Mutating a minibinder against ribosomal protein bL17

The target is large ribosomal subunit protein bL17 from Acidithiobacillus ferrooxidans.

Target sequence: MRHRKSGKQLNRNSSHRQAMFANMMVSLFHHERIVTTLPKAKELRRFAEPMITLAKEATVAKRRLAFSRLRDRQAVVKLFDDLGPHYLARPGGYLRIVKYGFRAGDNAPLAIVELVDRQTAAAE

Starting binder sequence: DTEEEKEEVLKRMDILPKRFKKIIKSDDLSFEEKIELMREILYEWDKLEELLEELEELLEEEEEEEEKKKKKKQ

Here is the predicted structure of the unmutated complex.
Amino acid sequence: MRHRKSGKQLNRNSSHRQAMFANMMVSLFHHERIVTTLPKAKELRRFAEPMITLAKEATVAKRRLAFSRLRDRQAVVKLFDDLGPHYLARPGGYLRIVKYGFRAGDNAPLAIVELVDRQTAAAE
Amino acid sequence: DTEEEKEEVLKRMDILPKRFKKIIKSDDLSFEEKIELMREILYEWDKLEELLEELEELLEEEEEEEEKKKKKKQ
């Protein structure tokens, strides 16, 4: 069934939801692209862009905060050693959301979330 | 019964993030293969979220009915 929540009902299952969004961010930072539904893509952007901004200054406190949210050491390393410095001169807008058709089964609108202006280090 | 169904949903919701992370970290899968598997996991996750919400509402209703029956006996 369609549901239209604007934030008020989100607290009931927040620990499971937070765990899954953390893993979605780990995937995004590791692979630099993820496919999900359009509403989840917008929500993922809301969580992921502040993480990139956090990583622009690599202090111990900020690395610890990032780990508390991501719970993945490789993702924190990628975030602080690569993504933060890469976007240092960009004030925001590190992610692009592109429509990607509809999911079979329930016809949910799909989207690709990807990092903007990325060439892997191997492509230099 | 409703509590049993909720427990099964929660067990699945504990498993799916682990499988998702395993796919993220795989060296054996192409990106296109990862997209397909992750989309399947996210689909199941979305349905589990909906089912969990419905089950919690049913449990709240059962608790309210049980409280009314106890008050009526007093």

All structures and binding effects described here are computed by a model, not measured.

Following E56L, the predicted affinity for the target increases over that of the starting design. Glu56, in the binder's second helix, only grazes target Arg12, and the leucine only grazes target Gln9, so the contacts do not explain the gain. Leucine favors helices and may ease repulsion within this very acidic stretch of the binder. The design becomes the current lead.

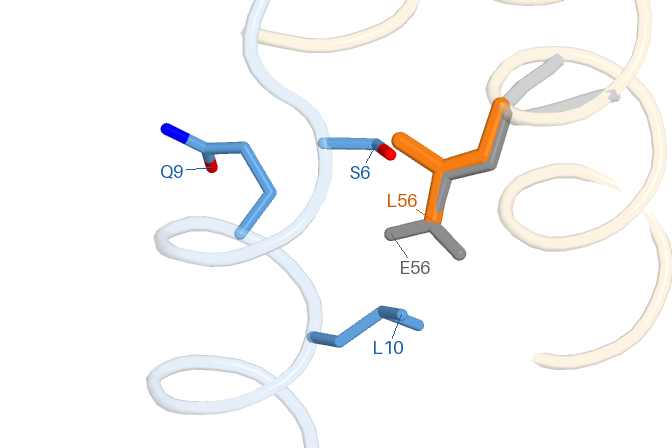
E56L near target Ser6, Gln9 and Leu10, with the old side chain in gray overlaid on the new pose, the new side chain in orange and target residues in blue. The close-ups each come from a single predicted structure, whose polar contacts are dashed; the text follows the consensus of the predictions, so the two can differ.

With E63S in place, the binder roughly matches the current lead in predicted binding. Position 63 lies farther along the second helix, where neither glutamate nor serine keeps a lasting contact with the target. The mutation is not retained.

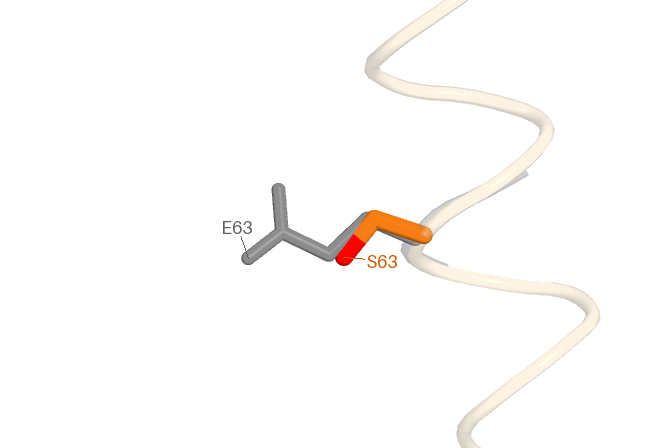
E63S, with no target residue near enough to be drawn.

The modelled effect of Y43R is greatly reduced target engagement relative to the current lead. Tyr43, in the second helix, rests against target Arg103 and Asp106, whereas the arginine design cannot be placed reliably on the target. Arginine could in principle pair with the aspartate, but it gives up the aromatic ring and probably brings a positive charge close to Arg103. The lead keeps Tyr43.

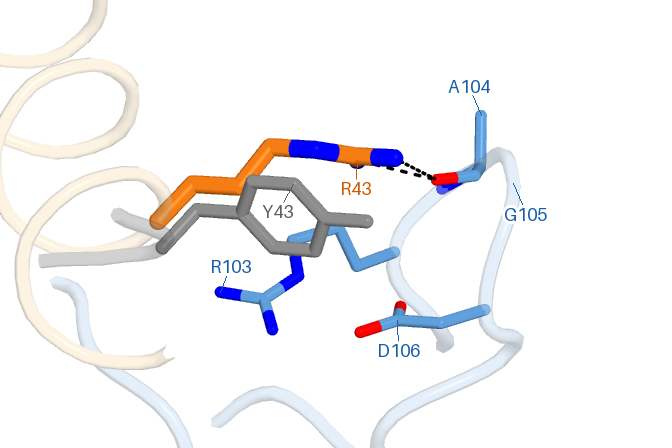
Y43R beside target Arg103, Ala104, Gly105 and Asp106.

What I24E and F31L together produce is much weaker predicted binding. In the current lead, Ile24 of the first helix nestles among target Asn23, Val26, Ser27 and His31, while Phe31 of the second lies against target His31 and Arg33. No dependable complex emerges for the double mutant. Burying a charge in place of isoleucine is a likely cause, although the two effects cannot be separated here. Both mutations are dropped.

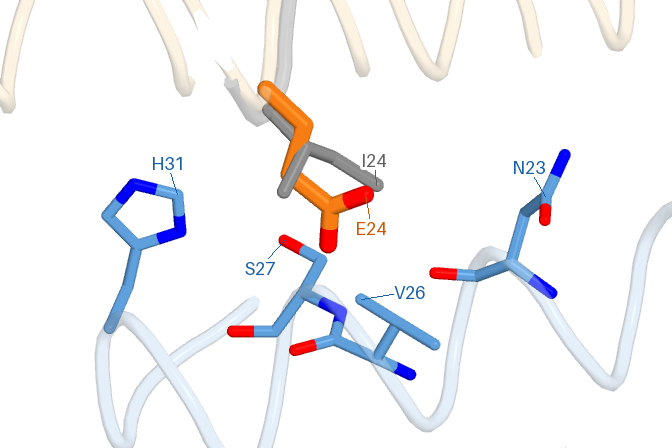
I24E overlaid on the earlier pose, with target Asn23, Val26, Ser27 and His31.

The D14Y mutation severely compromises predicted affinity. Asp14, in the first helix, sits against target His16 and hydrogen bonds to it, and with tyrosine the binder's placement becomes uncertain. A short carboxylate is a good partner for histidine, and a bulky ring probably cannot reproduce its geometry. Asp14 stays.

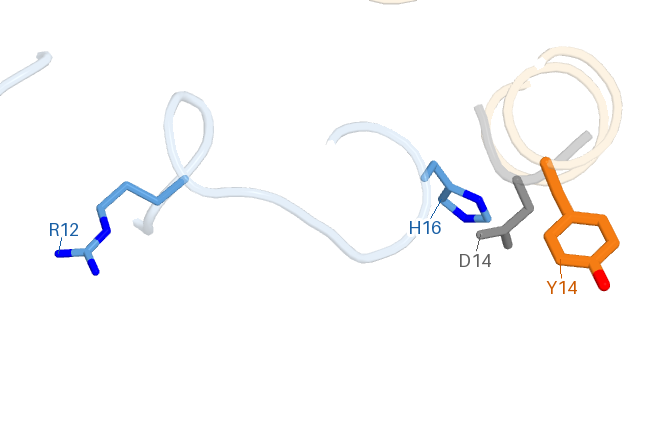
D14Y with target Arg12 and His16.

Following E60R, computed affinity remains about that of the current lead. Neither residue at this second-helix position holds a steady contact with the target. Elsewhere, binder Glu7 gains a salt bridge to target Arg12 and binder Leu10 settles against the same arginine, but these additions bring no clear benefit. The mutation is set aside.

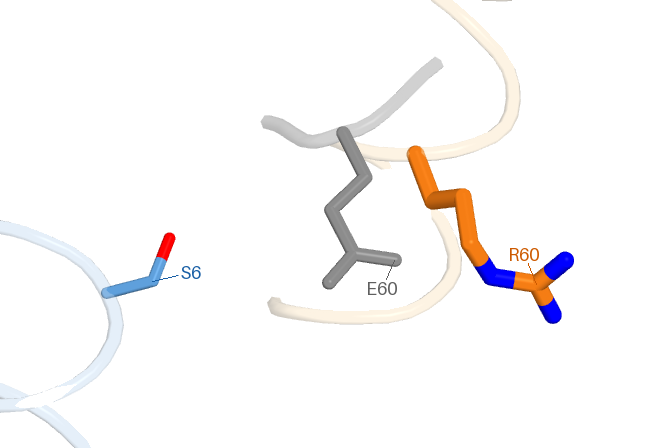
E60R near target Ser6.

With Y43F in place, the binder is predicted to underperform the current lead. Phenylalanine lies against target Arg103 and Asp106 just as tyrosine does, so the contacts leave the loss unexplained. The hydroxyl may simply suit these charged surroundings. Since the penalty is smaller than with arginine, both the ring and its polar tip appear to contribute, and tyrosine is kept.

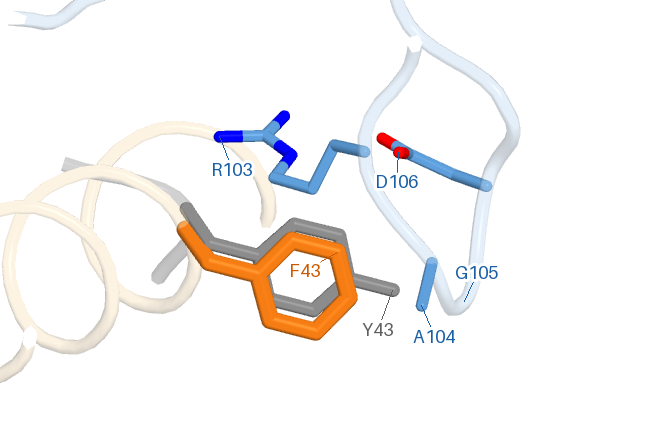
Y43F beside target Arg103, Ala104, Gly105 and Asp106.

The combined effect of K47Y and E49Q is a sharp fall in modelled target engagement. Both original residues form salt bridges from the second helix, Lys47 to target Asp106 and Glu49 to target Lys40. Their replacements are neutral, and the design finds no well-defined binding position. Lost charge pairing is a reasonable explanation, though the share of each mutation is unknown. Neither is kept.

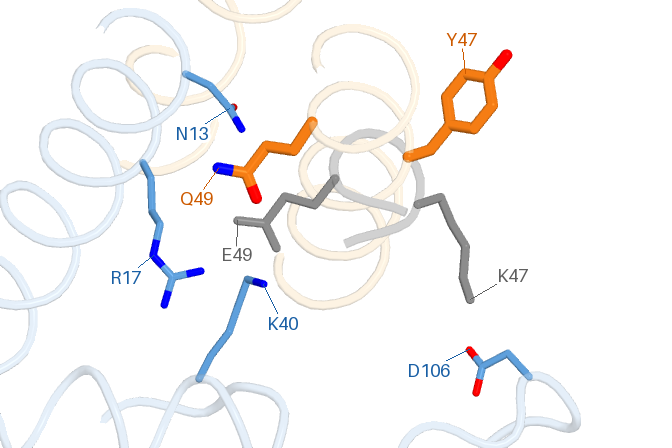
K47Y and E49Q with target Asn13, Arg17, Lys40 and Asp106.

M13N produces far weaker predicted binding than the current lead shows. Met13, in the first helix, leans on target His16, and the asparagine design yields no trustworthy pose. Methionine offers a long, flexible, nonpolar surface to the histidine ring, and asparagine is probably too short and polar to substitute. It is also a poorer helix former. Met13 remains.

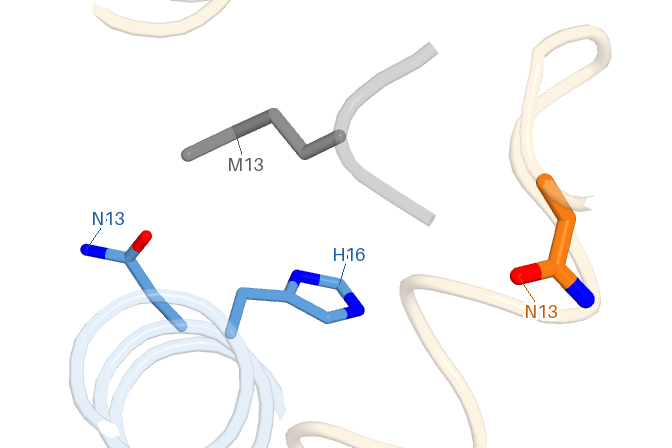
M13N overlaid on the earlier pose, with the target's Asn13 and His16.

The E3Q and E66R mutations leave predicted affinity essentially intact. They lie toward opposite ends of the binder chain, in the first and second helices, and neither position engages the target consistently before or after the change. Charge seems to matter little at these sites, and the current lead is unchanged.

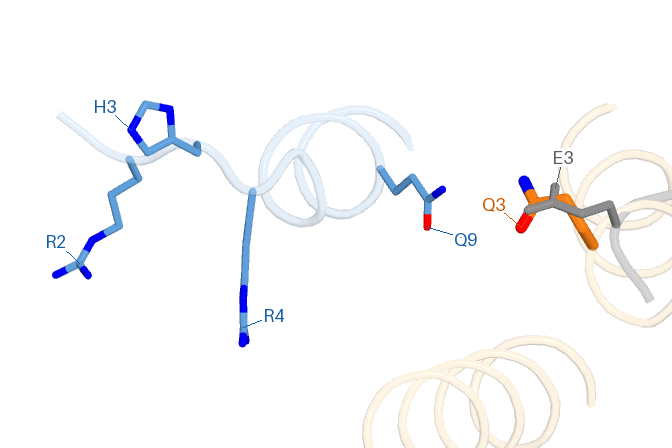
E3Q with target Arg2, His3, Arg4 and Gln9.

Following K34L and E49D, both in the second helix, expected affinity decreases steeply. In the current lead, Lys34 lies along target His31 and hydrogen bonds to it, while Glu49 pairs with target Lys40. The mutant's position on the target is unresolved. A leucine side chain cannot donate the hydrogen bond, and aspartate has less reach than glutamate, so either change could contribute. Both are discarded.

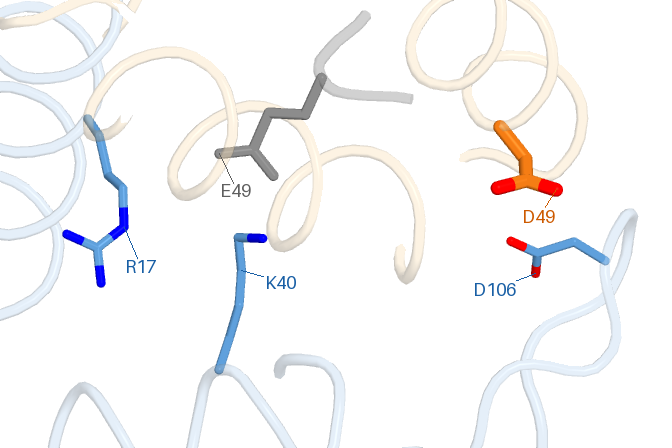
E49D overlaid on the earlier pose, with target Arg17, Lys40 and Asp106.

With K25Y in place, the binder outperforms the current lead in predicted binding. Lys25, in the first helix, forms a salt bridge with target Asp72 and a hydrogen bond with target Gln74. Tyrosine spreads across target Val26, His30, Asp72 and Gln74, and it still engages Asp72 through a hydrogen bond. Nearby, binder Phe20 now touches target Ser27, and binder Ile24 gains contact with target His30 and a backbone hydrogen bond to target His31. The broader packing, with a polar link preserved, plausibly outweighs the lost salt bridge. K25Y joins E56L in the current lead.

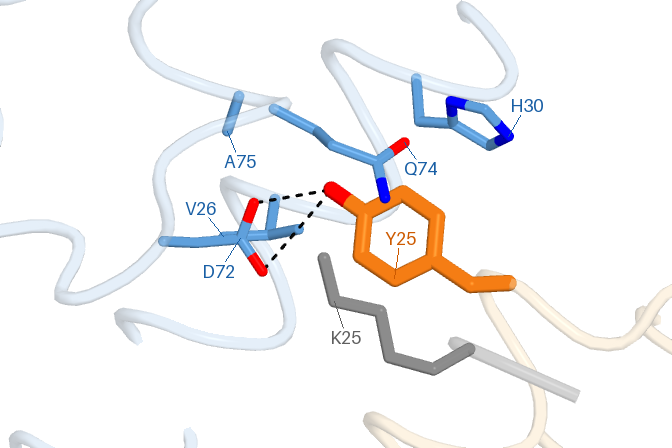
K25Y among target Val26, His30, Asp72, Gln74 and Ala75.

The computed effect of M38L with E49D is reduced target engagement. Met38, in the second helix, brushes target Ser27 and His31, and leucine brushes only Ser27. Glu49 bridges to target Arg17 and Lys40 in the current lead, whereas aspartate scarcely reaches Arg17. Packing also rearranges: binder Trp45 gains target Phe21, for example, while binder Tyr43 loses target Gly105 and Asp106. The lost bridges suggest that an acid needs sufficient length here, although M38L may share responsibility. Neither mutation is carried forward.

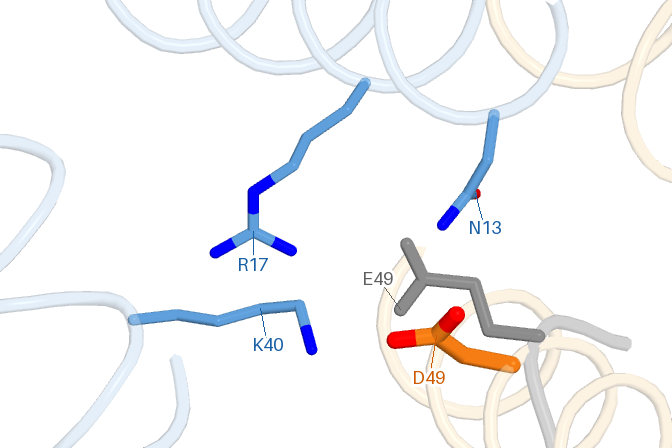
E49D with target Asn13, Arg17 and Lys40.

What P17M and K21W produce in the first helix is much weaker predicted binding. Methionine preserves the packing of Pro17 against target Ala19 and Met20, but the backbone hydrogen bond to target Asn23 disappears. Lys21 touches target Asn23, hydrogen bonds to the backbone of target Arg71 and pairs with target Asp72, whereas tryptophan merely skims Asn23 and Asp72. The binder shifts, and its second helix loses contacts with target Met20, Val35 and Gly105. Losing the lysine's polar anchoring may be the cause, but the pair does not isolate it. The current lead stands.

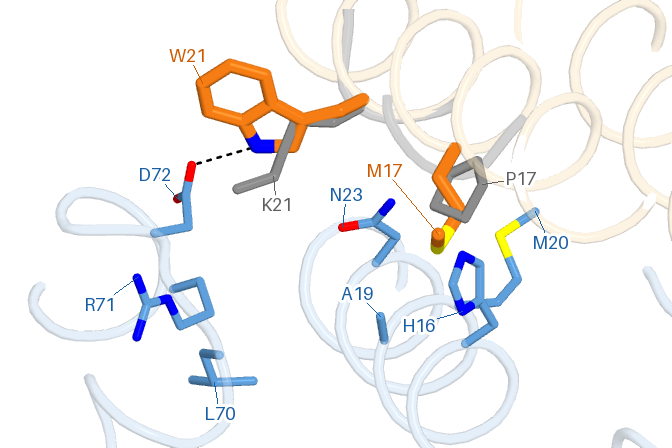
P17M and K21W with target Ala19, Met20, Asn23, Arg71 and Asp72 among the residues drawn.

The E53S mutation has little effect on predicted affinity. Neither side chain at this second-helix site makes a persistent target contact. Binder Tyr43 loses its contact with target Gly105, apparently at little cost. The lead retains Glu53.

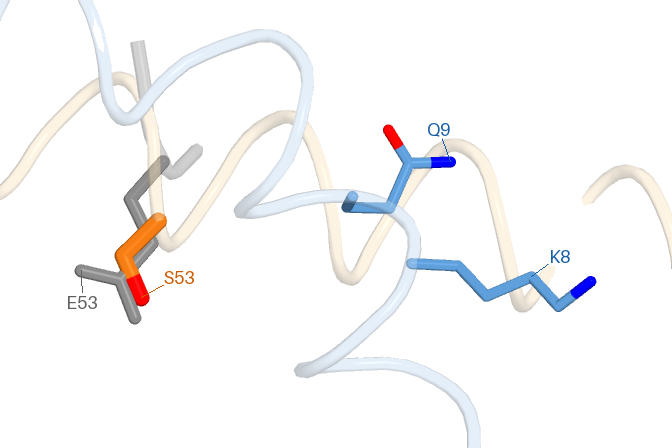
E53S near target Lys8 and Gln9.

Following P17I and F31N, predicted affinity increases over that of the current lead. Ile17 keeps the contacts with target Ala19 and Met20 and the backbone hydrogen bond to target Asn23, and it also reaches target His16. Asn31 gives up the packing of Phe31 against target His31 and Arg33, retaining only a glancing touch on the histidine, while neighboring binder Glu32 gains a salt bridge to Arg33. Binder Tyr25 adds a hydrogen bond to target His30, and binder Ile24 trades contact with that histidine for target Asn23. The gain could come from the added nonpolar packing, the new polar links or both, so neither mutation can be credited alone. Both enter the current lead.

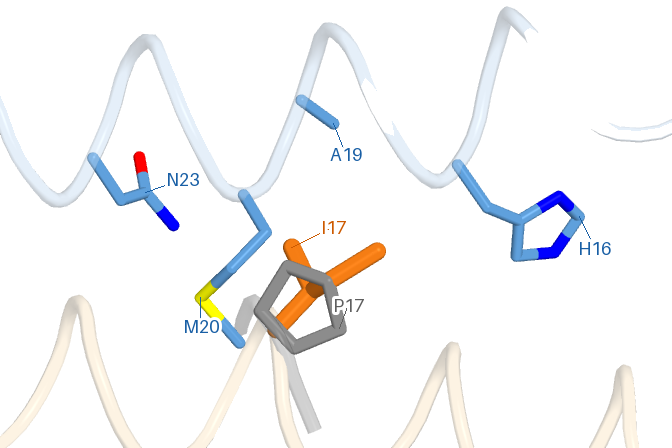
P17I with target His16, Ala19, Met20 and Asn23.

With E49S in place, the binder falls short of the current lead in modelled binding. The salt bridge from Glu49 to target Lys40 is lost, and serine finds no stable partner on the target. Binder Met13 also loses contact with target His16, and binder Tyr25 its hydrogen bond to target His30. This single mutation supports what the paired glutamine and aspartate designs suggest, that position 49 needs both negative charge and reach. Glu49 is kept.

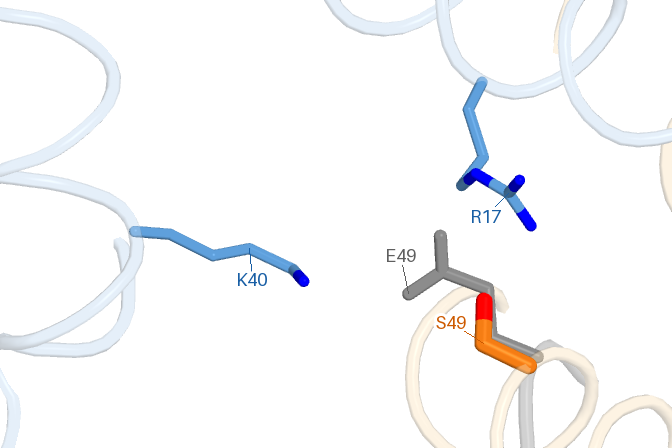
E49S with target Arg17 and Lys40.

The predicted effect of L42H is a large reduction in target engagement. Leu42, in the second helix, presses against target Met20 and Met24. Histidine instead contacts target Thr36 and hydrogen bonds to it, and among other changes the salt bridge from binder Glu32 to target Arg33 disappears. The new hydrogen bond seems poor compensation for leaving a hydrophobic patch, and the mutation is rejected.

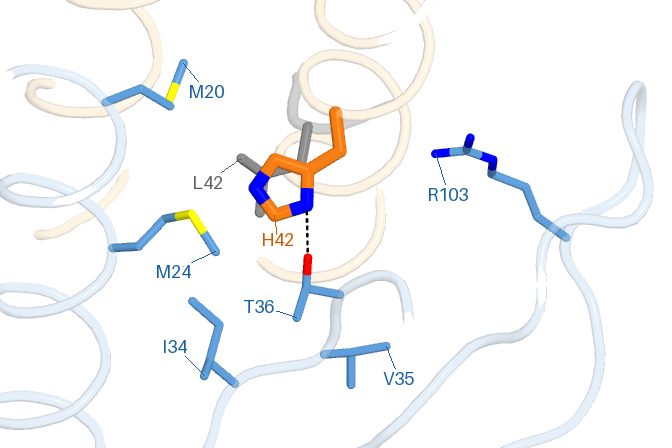
L42H with target Met20, Met24, Ile34, Val35, Thr36 and Arg103.

The best design overall carries P17I, K25Y, F31N and E56L. It is predicted to bind far better than the starting design, and its interface is modelled with confidence.

Final binder sequence: DTEEEKEEVLKRMDILIKRFKKIIYSDDLSNEEKIELMREILYEWDKLEELLEELLELLEEEEEEEEKKKKKKQ

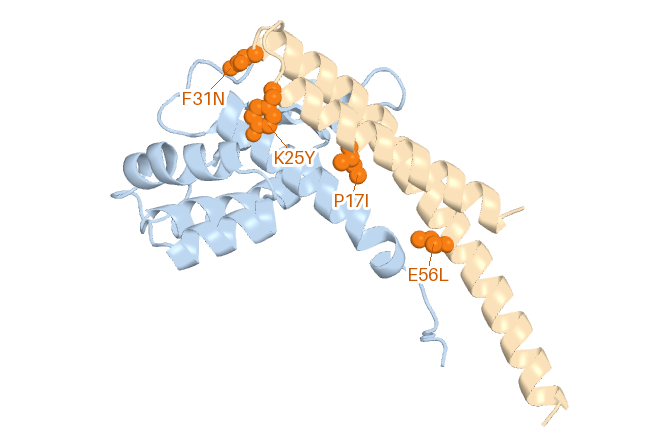
The whole final complex, with the target in pale blue, the binder in pale orange and the side chains that differ from the start as orange spheres.

Against this target, the predictions favor a nonpolar center laid over the target helix that runs from His16 to His31. Binder Phe20 and Leu42 cover target Met20 and Met24, binder Met13, Ile17 and Trp45 gather around target His16, and binder Ile24 fits beside target Val26 and Ser27. Single mutations support hydrophobic side chains at positions 13 and 42, while the case for the others rests on paired mutations or on contacts alone. Where packing meets charged target residues, tyrosine is favored, at position 25 beside target Asp72 and at position 43 against target Arg103 and Asp106.

Around that center, the predictions favor polar partners of matching charge and length, most clearly binder Asp14 for target His16 and binder Glu49 for target Lys40. The modelled contacts also argue for keeping binder Lys21, Lys34 and Lys47 opposite target Asp72, His31 and Asp106, respectively, along with binder Glu32 by target Arg33 and binder Asp46 by target Lys40 and Arg103. The mutations tried at binder positions 3, 53, 60, 63 and 66 make little difference, although leucine is preferred to glutamate at 56. The changes to avoid are polar or charged residues in the nonpolar center, a bulky ring in place of Asp14, loss of the ring or hydroxyl of Tyr43, and a shorter or neutral side chain at position 49.